# A minibinder against the molybdopterin synthase sulfur carrier subunit from Chloroflexota

Target sequence: MQGDDRAFVTLRLPATLSTFSSGKGQIALRADTIKELLAEVKQQYPQLWERLCDEQGSLRPDVKMFVDNEVITGYQDMELTSGQEVIVLPAITPRS

Starting binder: MSLEEFSPEEIIEMGKKMLEIVENMSDEEYIRLYKDAHGDAGMNMLEFLALIKEAEEEEDPEERAEIEREIYEILEKYKDSFLKIAKKFLSR

Folding the sequences together gives this model.
Amino acid sequence: MQGDDRAFVTLRLPATLSTFSSGKGQIALRADTIKELLAEVKQQYPQLWERLCDEQGSLRPDVKMFVDNEVITGYQDMELTSGQEVIVLPAITPRS
Amino acid sequence: MSLEEFSPEEIIEMGKKMLEIVENMSDEEYIRLYKDAHGDAGMNMLEFLALIKEAEEEEDPEERAEIEREIYEILEKYKDSFLKIAKKFLSR
């Protein structure tokens, strides 16, 4: 992937999801936006993508995704810069 | 002089107390808990809490037992860090 100018970001994952990223608790991806990041996950780690996203491409309700201190909704597209970490945490607020 | 270690069941009970508080956190408080627990240790603690909640909500005994197995597995790996985090968090 030489010559890719997109931001170099790290996706950090819970242990239960690292199975779908070849056992890695964090993976490096190039993406300038959250939409691009999820598309890269879908292309490179399709089983991880299926655990993060529903059929519509929105984040599933049992995970939360953060950049810095801001939560990412499945609708919101946000610009990324190199060196940022995108953090996937389990959602602990149950549906009932 | 070293005293007794906390049993797994005692650490799970501490986790249940943390869970009651964490369930009501704003997103800002939640990510801060993760960051204050030093990244990877915070991730593992939050995963531990999420498993406890899942086990409490599961009505099928066989599925609940599988979740409980996962709880004990993660606890065996990370119990010292969980204990440190839980003691600090609950001592407020």

All structures and binding effects described here are computed predictions, not experimental measurements.

## Binder helices 2 and 3

The first candidate, E47D, scores level with the starting design, which remains the baseline. In binder helix 3, Glu47 packs against and hydrogen-bonds to target Ala15 and Thr16. The shorter Asp keeps only a hydrogen bond to the Ala15 backbone, while small packing gains elsewhere may offset the loss.

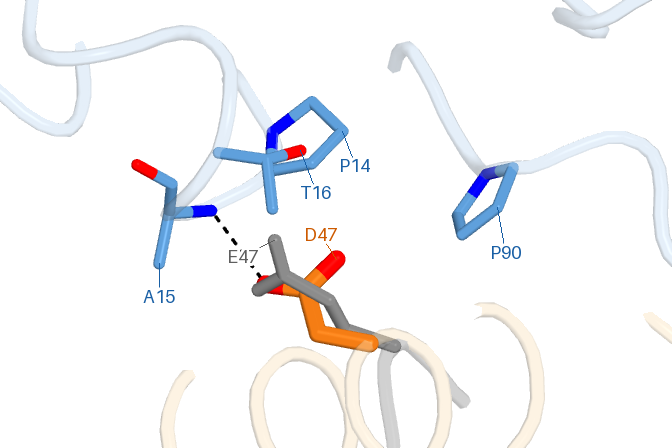
E47D beside target Pro14, Ala15 and Thr16, with the old side chain in gray, the new one in orange and target residues in blue. Each close-up shows one of several predicted models, with close polar atoms joined by dashes; the discussion ignores those that don't recur across predictions.

I31L/E54M/E73K is predicted to impair binding. In binder helix 2, Leu31 meets target Phe66 and Asn69 just as Ile did, and positions 54 and 73 have no lasting contact before or after. The contacts do not explain the decline.

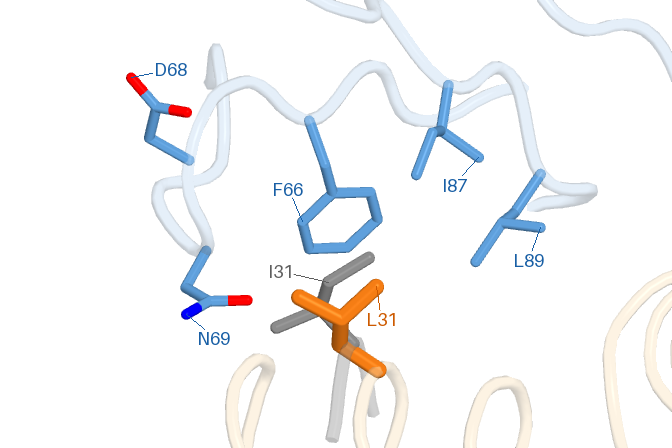
I31L near target Phe66, Asn69 and Ile87.

M43I/E47D scores below the baseline. Binder Met43, in helix 3, reaches target Arg12, Leu13, Pro14 and Leu89, whereas Ile retains only the last two. Asp47 still hydrogen-bonds to target Ala15 and Thr16. Since E47D alone is neutral, the likely cause is replacing a long, flexible Met with a shorter, branched side chain.

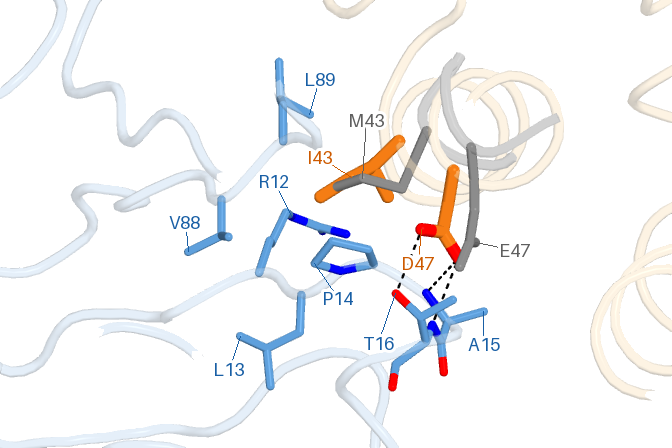
M43I/E47D along target Arg12 to Thr16 and Leu89.

With I31L/I52V, the modelled interface deteriorates. Binder Leu31 again keeps target Phe66 and Asn69, and position 52 in helix 3 stays out of steady contact. Binder Leu19 and Leu49 even gain packing on target Ile92. Two unfavorable candidates now share I31L, although neither isolates it.

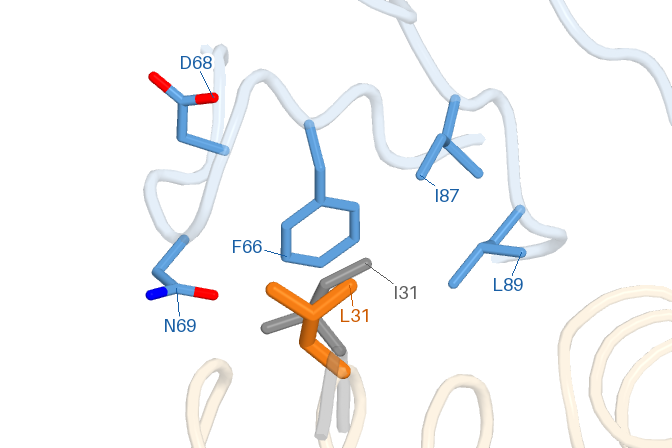
I31L beside target Phe66, Asn69 and Leu89.

D27E/A50S is expected to hurt. In binder helix 2, Glu27 preserves Asp's salt bridge to target Lys64 and its contact with Val71, but leaves Phe66, as does binder Tyr30. In helix 3, the more polar Ser50 keeps target Pro90 but loses Ile92. Either loss of nonpolar packing could contribute.

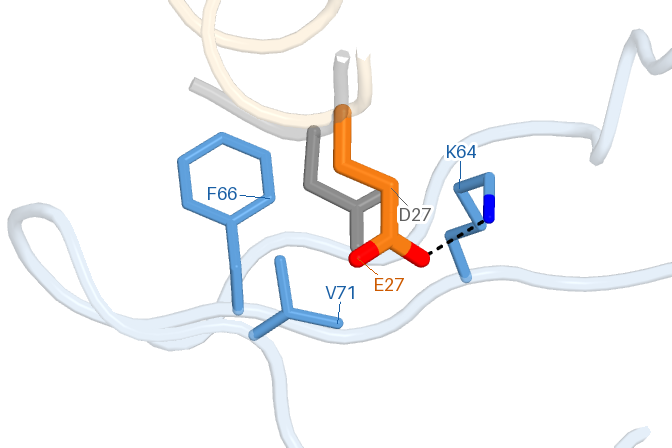
D27E with target Lys64, Phe66 and Val71.

## The hydrophobic face around target Phe66 and Leu89

I31P/D40L scores far below the baseline, and the binder has no reliably modelled placement. Proline lacks a backbone amide hydrogen and may distort helix 2 where Ile31 met target Phe66 and Asn69. Leu cannot form the salt bridge that Asp40, in a binder loop, made with target Arg12. Their separate effects are unresolved.

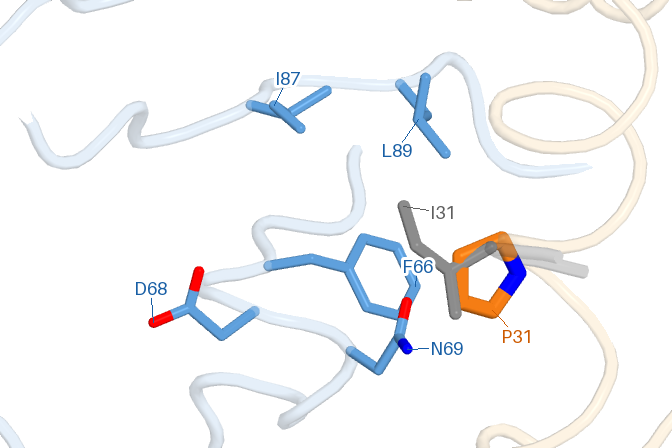
I31P near target Phe66, Asn69 and Ile87.

E23K/Y30Q/L46I is predicted to impair binding. Binder Tyr30 lies against target Lys64, Phe66, Leu89 and Ile92 and hydrogen-bonds to the Pro90 backbone. Gln trades all this for a hydrogen bond to Thr93. Binder Ile46 keeps target Leu89 but exchanges Pro90 for Ile92, while position 23 only grazes the target either way. Losing the broad aromatic ring is a plausible cause, though untested alone.

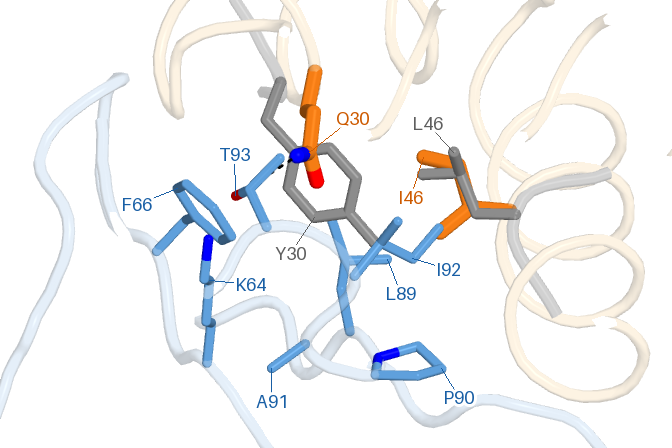
Y30Q/L46I among target Phe66, Leu89, Pro90, Ile92 and Thr93.

The modelled interface deteriorates sharply with L19E/M43R, leaving the binder's position uncertain. Both edits put charge where nonpolar side chains sat: Leu19 in helix 1 brushed target Ile92, and Met43 lay against target Leu13, Pro14 and Leu89. Arg43 might also be repelled by the neighboring target Arg12.

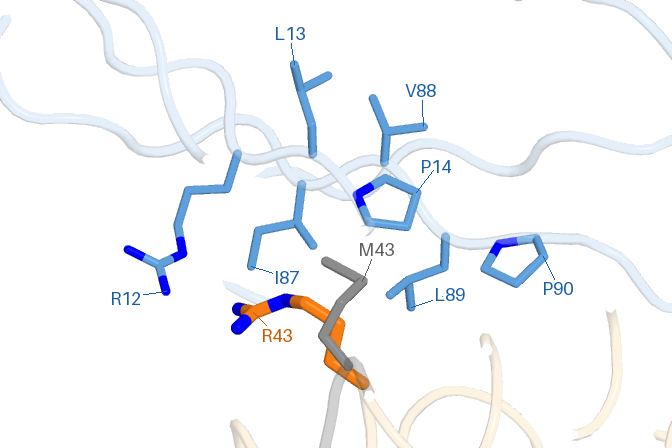
M43R near target Arg12, Leu13, Pro14 and Leu89.

## The target's C-terminal tail and adjoining strands

N24Y/E28K is predicted to improve binding and becomes the baseline. Asn24 in binder helix 1 had no stable partner, but Tyr packs against target Pro94, and aromatic rings generally pair well with proline. Binder Glu23 also gains contact with target Thr93. Lys28 in helix 2, like Glu before it, makes no steady contact, although its charge could still contribute.

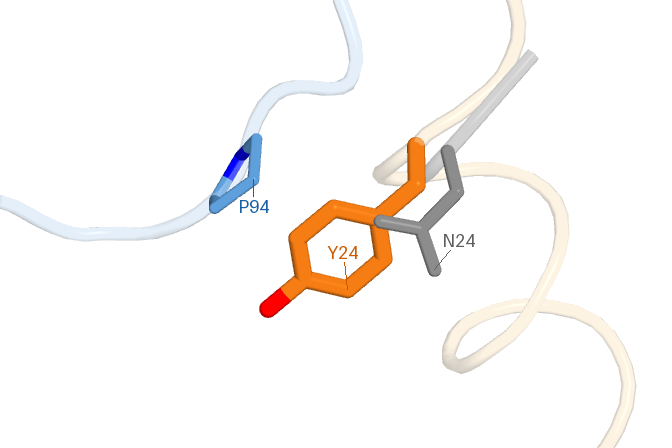
N24Y beside target Pro94.

I31L, now alone, scores below the new baseline. Leu still touches target Phe66 and Asn69, but binder Lys35 loses a hydrogen bond to the target's Asp68 backbone. All the Leu31 candidates fare worse with the same direct partners, suggesting that the branching of Ile fits this surface better.

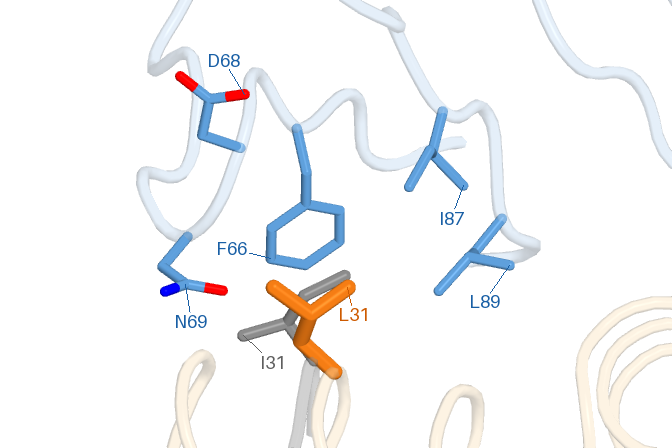
I31L next to target Phe66, Asp68 and Asn69.

M43F/A50S is expected to hurt severely. Binder Phe43 holds none of Met's contacts with target Leu13, Pro14 and Leu89, and Ser50 again loses target Ile92. Binder Asp27 and Leu46 also slip off target Phe66 and Pro90, respectively. A rigid ring may fit poorly in the space Met occupies, though Ser50 could share responsibility.

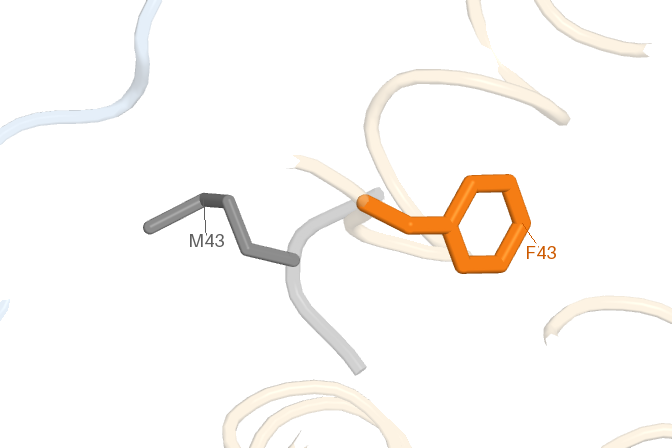
M43F, with the old binder laid onto the new pose and no target residue close enough to be drawn.

K53M/P61E/A86I scores above the baseline and is carried forward. In binder helix 3, Lys53 touched target Thr93 and hydrogen-bonded to its backbone. Met instead packs against Ile92 and Arg95, which suits its long, uncharged chain. Binder Leu19 gains target Ile92, and binder Glu23 forms a salt bridge with target Arg95. The helix 4 edits make no steady contact but might act through the fold, so the gain belongs to the set.

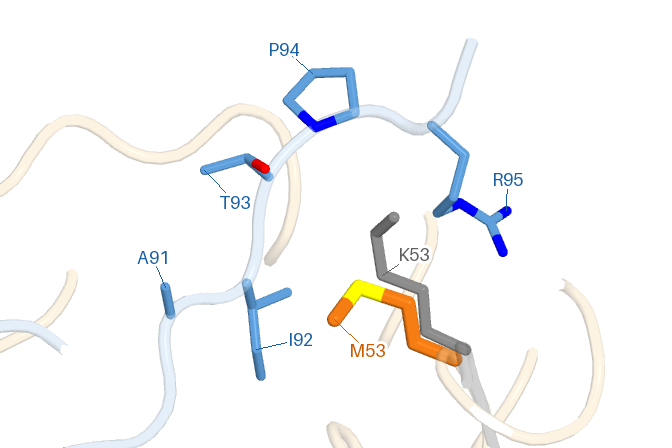
K53M along target Ile92, Thr93 and Arg95.

With Y34E, the modelled interface improves, and this candidate becomes the baseline. Tyr34 in binder helix 2 rested on target Ile87 and Leu89. Glu keeps Leu89 and adds a salt bridge to target Arg12, while binder Asn44 gains a hydrogen bond to the target's Ala15 backbone. The charge pairing appears to outweigh losing Ile87 and some hydrogen bonds from binder Lys35 and Glu47.

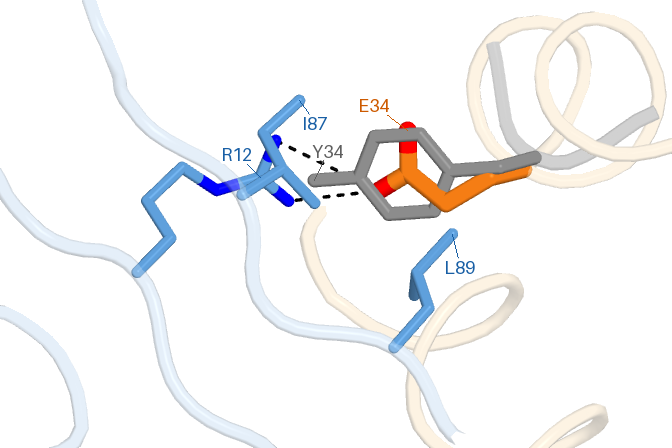
Y34E with target Arg12, Ile87 and Leu89.

## Binder helix 4 and the interface edges

Y78R is predicted to impair binding greatly. Neither residue at this helix 4 position has a steady target contact. Elsewhere, binder Asn44 loses its hydrogen bond to target Ala15 and binder Leu46 leaves target Pro90, while Tyr30 and Glu47 gain contacts. These shifts hardly explain so large a decline, and Tyr78 may instead support the binder's fold.

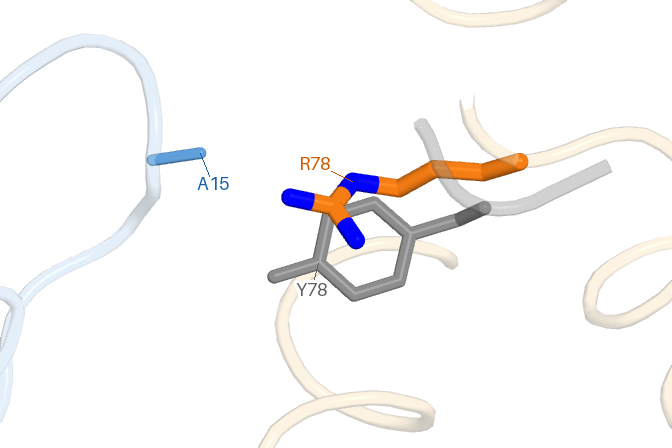
Y78R, with target Ala15 drawn.

A50S/M53Q/E62K scores about the same as the baseline and is not adopted. This time binder Ser50 retains both target Pro90 and Ile92, so Ser need not disrupt that site. Binder Gln53 exchanges Met's packing on target Ile92 for contact with Arg95 and a hydrogen bond to the Thr93 backbone, perhaps an even trade. Position 62 in helix 4 remains without a steady partner.

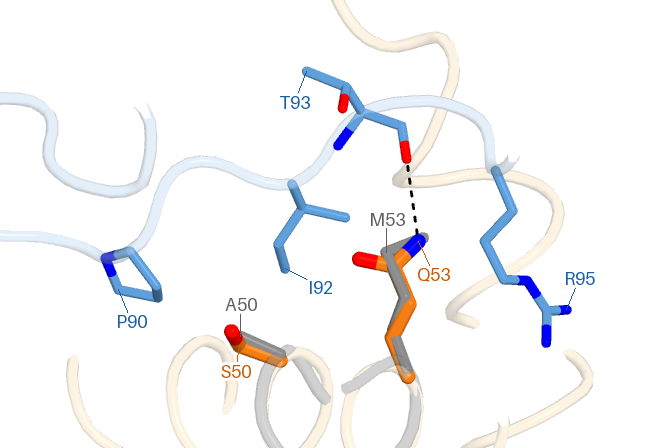
A50S/M53Q beside target Pro90, Ile92, Thr93 and Arg95.

E47D, tried on the current baseline, is expected neither to help nor to hurt, and Glu stays. Binder Asp47 preserves the packing on target Pro14 and Thr16 and the hydrogen bond to Thr16, adding another to its backbone, while binder Leu46 loses target Pro90. Either acid seems able to serve here.

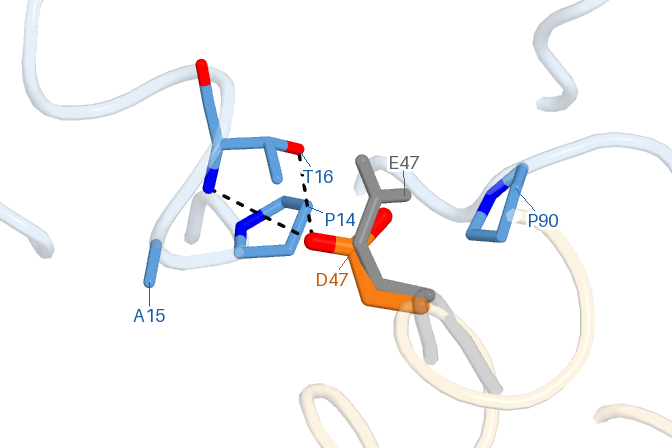
E47D near target Pro14, Thr16 and Pro90.

E23K leaves predicted binding essentially unchanged and is not retained. In binder helix 1, Lys keeps Glu's contact with target Pro94 and adds Thr93, while binder Leu19 loses target Ile92. Tolerance of a charge reversal suggests that this position contributes mainly through the nonpolar part of its side chain.

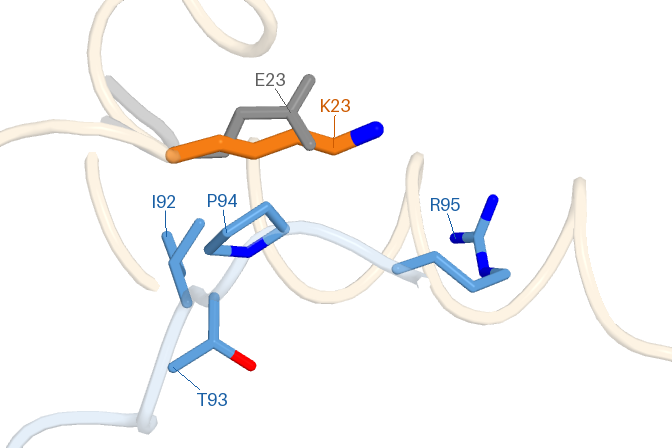
E23K along target Thr93, Pro94 and Arg95.

N44S/E47R/A50I scores far below the baseline and yields no dependable model of the complex. All three edits lie in binder helix 3. Ser may be too short for Asn44's hydrogen bond to target Ala15, Arg replaces the acid that engaged target Thr16, and Ile may crowd target Pro90 and Ile92 where Ala fitted. No edit can be singled out.

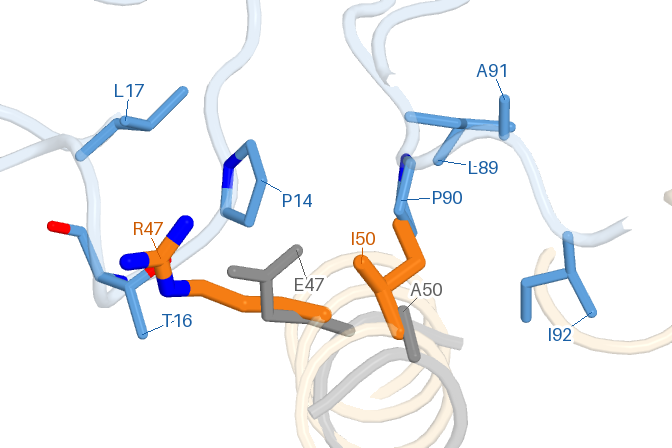
E47R/A50I laid onto the earlier design's pose, near target Pro14, Thr16, Pro90 and Ile92.

## The interface as a whole

The best design carries N24Y/E28K/Y34E/K53M/P61E/A86I. It scores far above the starting binder, and its interface is predicted with confidence.

Final binder: MSLEEFSPEEIIEMGKKMLEIVEYMSDKEYIRLEKDAHGDAGMNMLEFLALIMEAEEEEDEEERAEIEREIYEILEKYKDSFLKIIKKFLSR

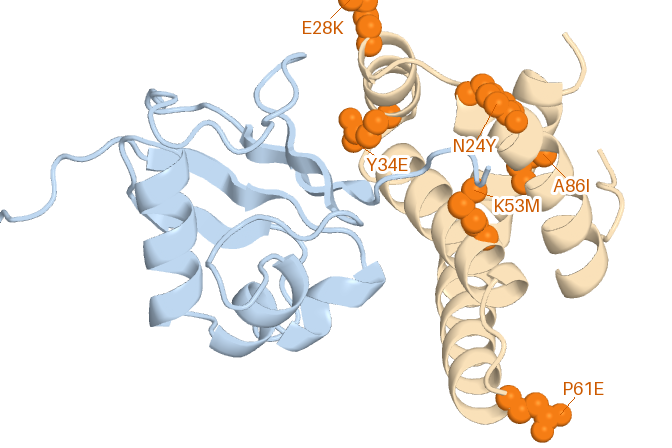
The final complex, with the target in pale blue, the binder in pale orange and side chains that differ from the start as orange spheres.

The predictions favor close nonpolar packing across target Phe66, Leu89, Pro90 and Ile92, supplied by an aromatic Tyr30, a branched Ile31, Leu46 and a small residue at binder position 50. Binder position 43 appears to need the reach and flexibility of Met to span target Leu13, Pro14 and Leu89. The best model also covers the target's tail, with binder Leu19, Val22 and Met53 on Ile92 and binder Tyr24 on Pro94.

Around this center, the models favor acids facing the target's basic residues, most clearly binder Glu34 at Arg12, alongside binder Asp27 at Lys64 and Glu57 at Arg95. Target Ala15 and Thr16 take hydrogen bonds from binder Asn44 and from either Glu or Asp at 47. Binder position 23 accepts either charge.

The predictions argue against Leu at binder position 31 and Arg at 78, despite the latter's lack of steady target contact. Less directly, because these edits come in combinations, they disfavor proline in helix 2, losing the ring at 30, Ile, Phe or Arg at 43, and bulkier side chains at 47 and 50.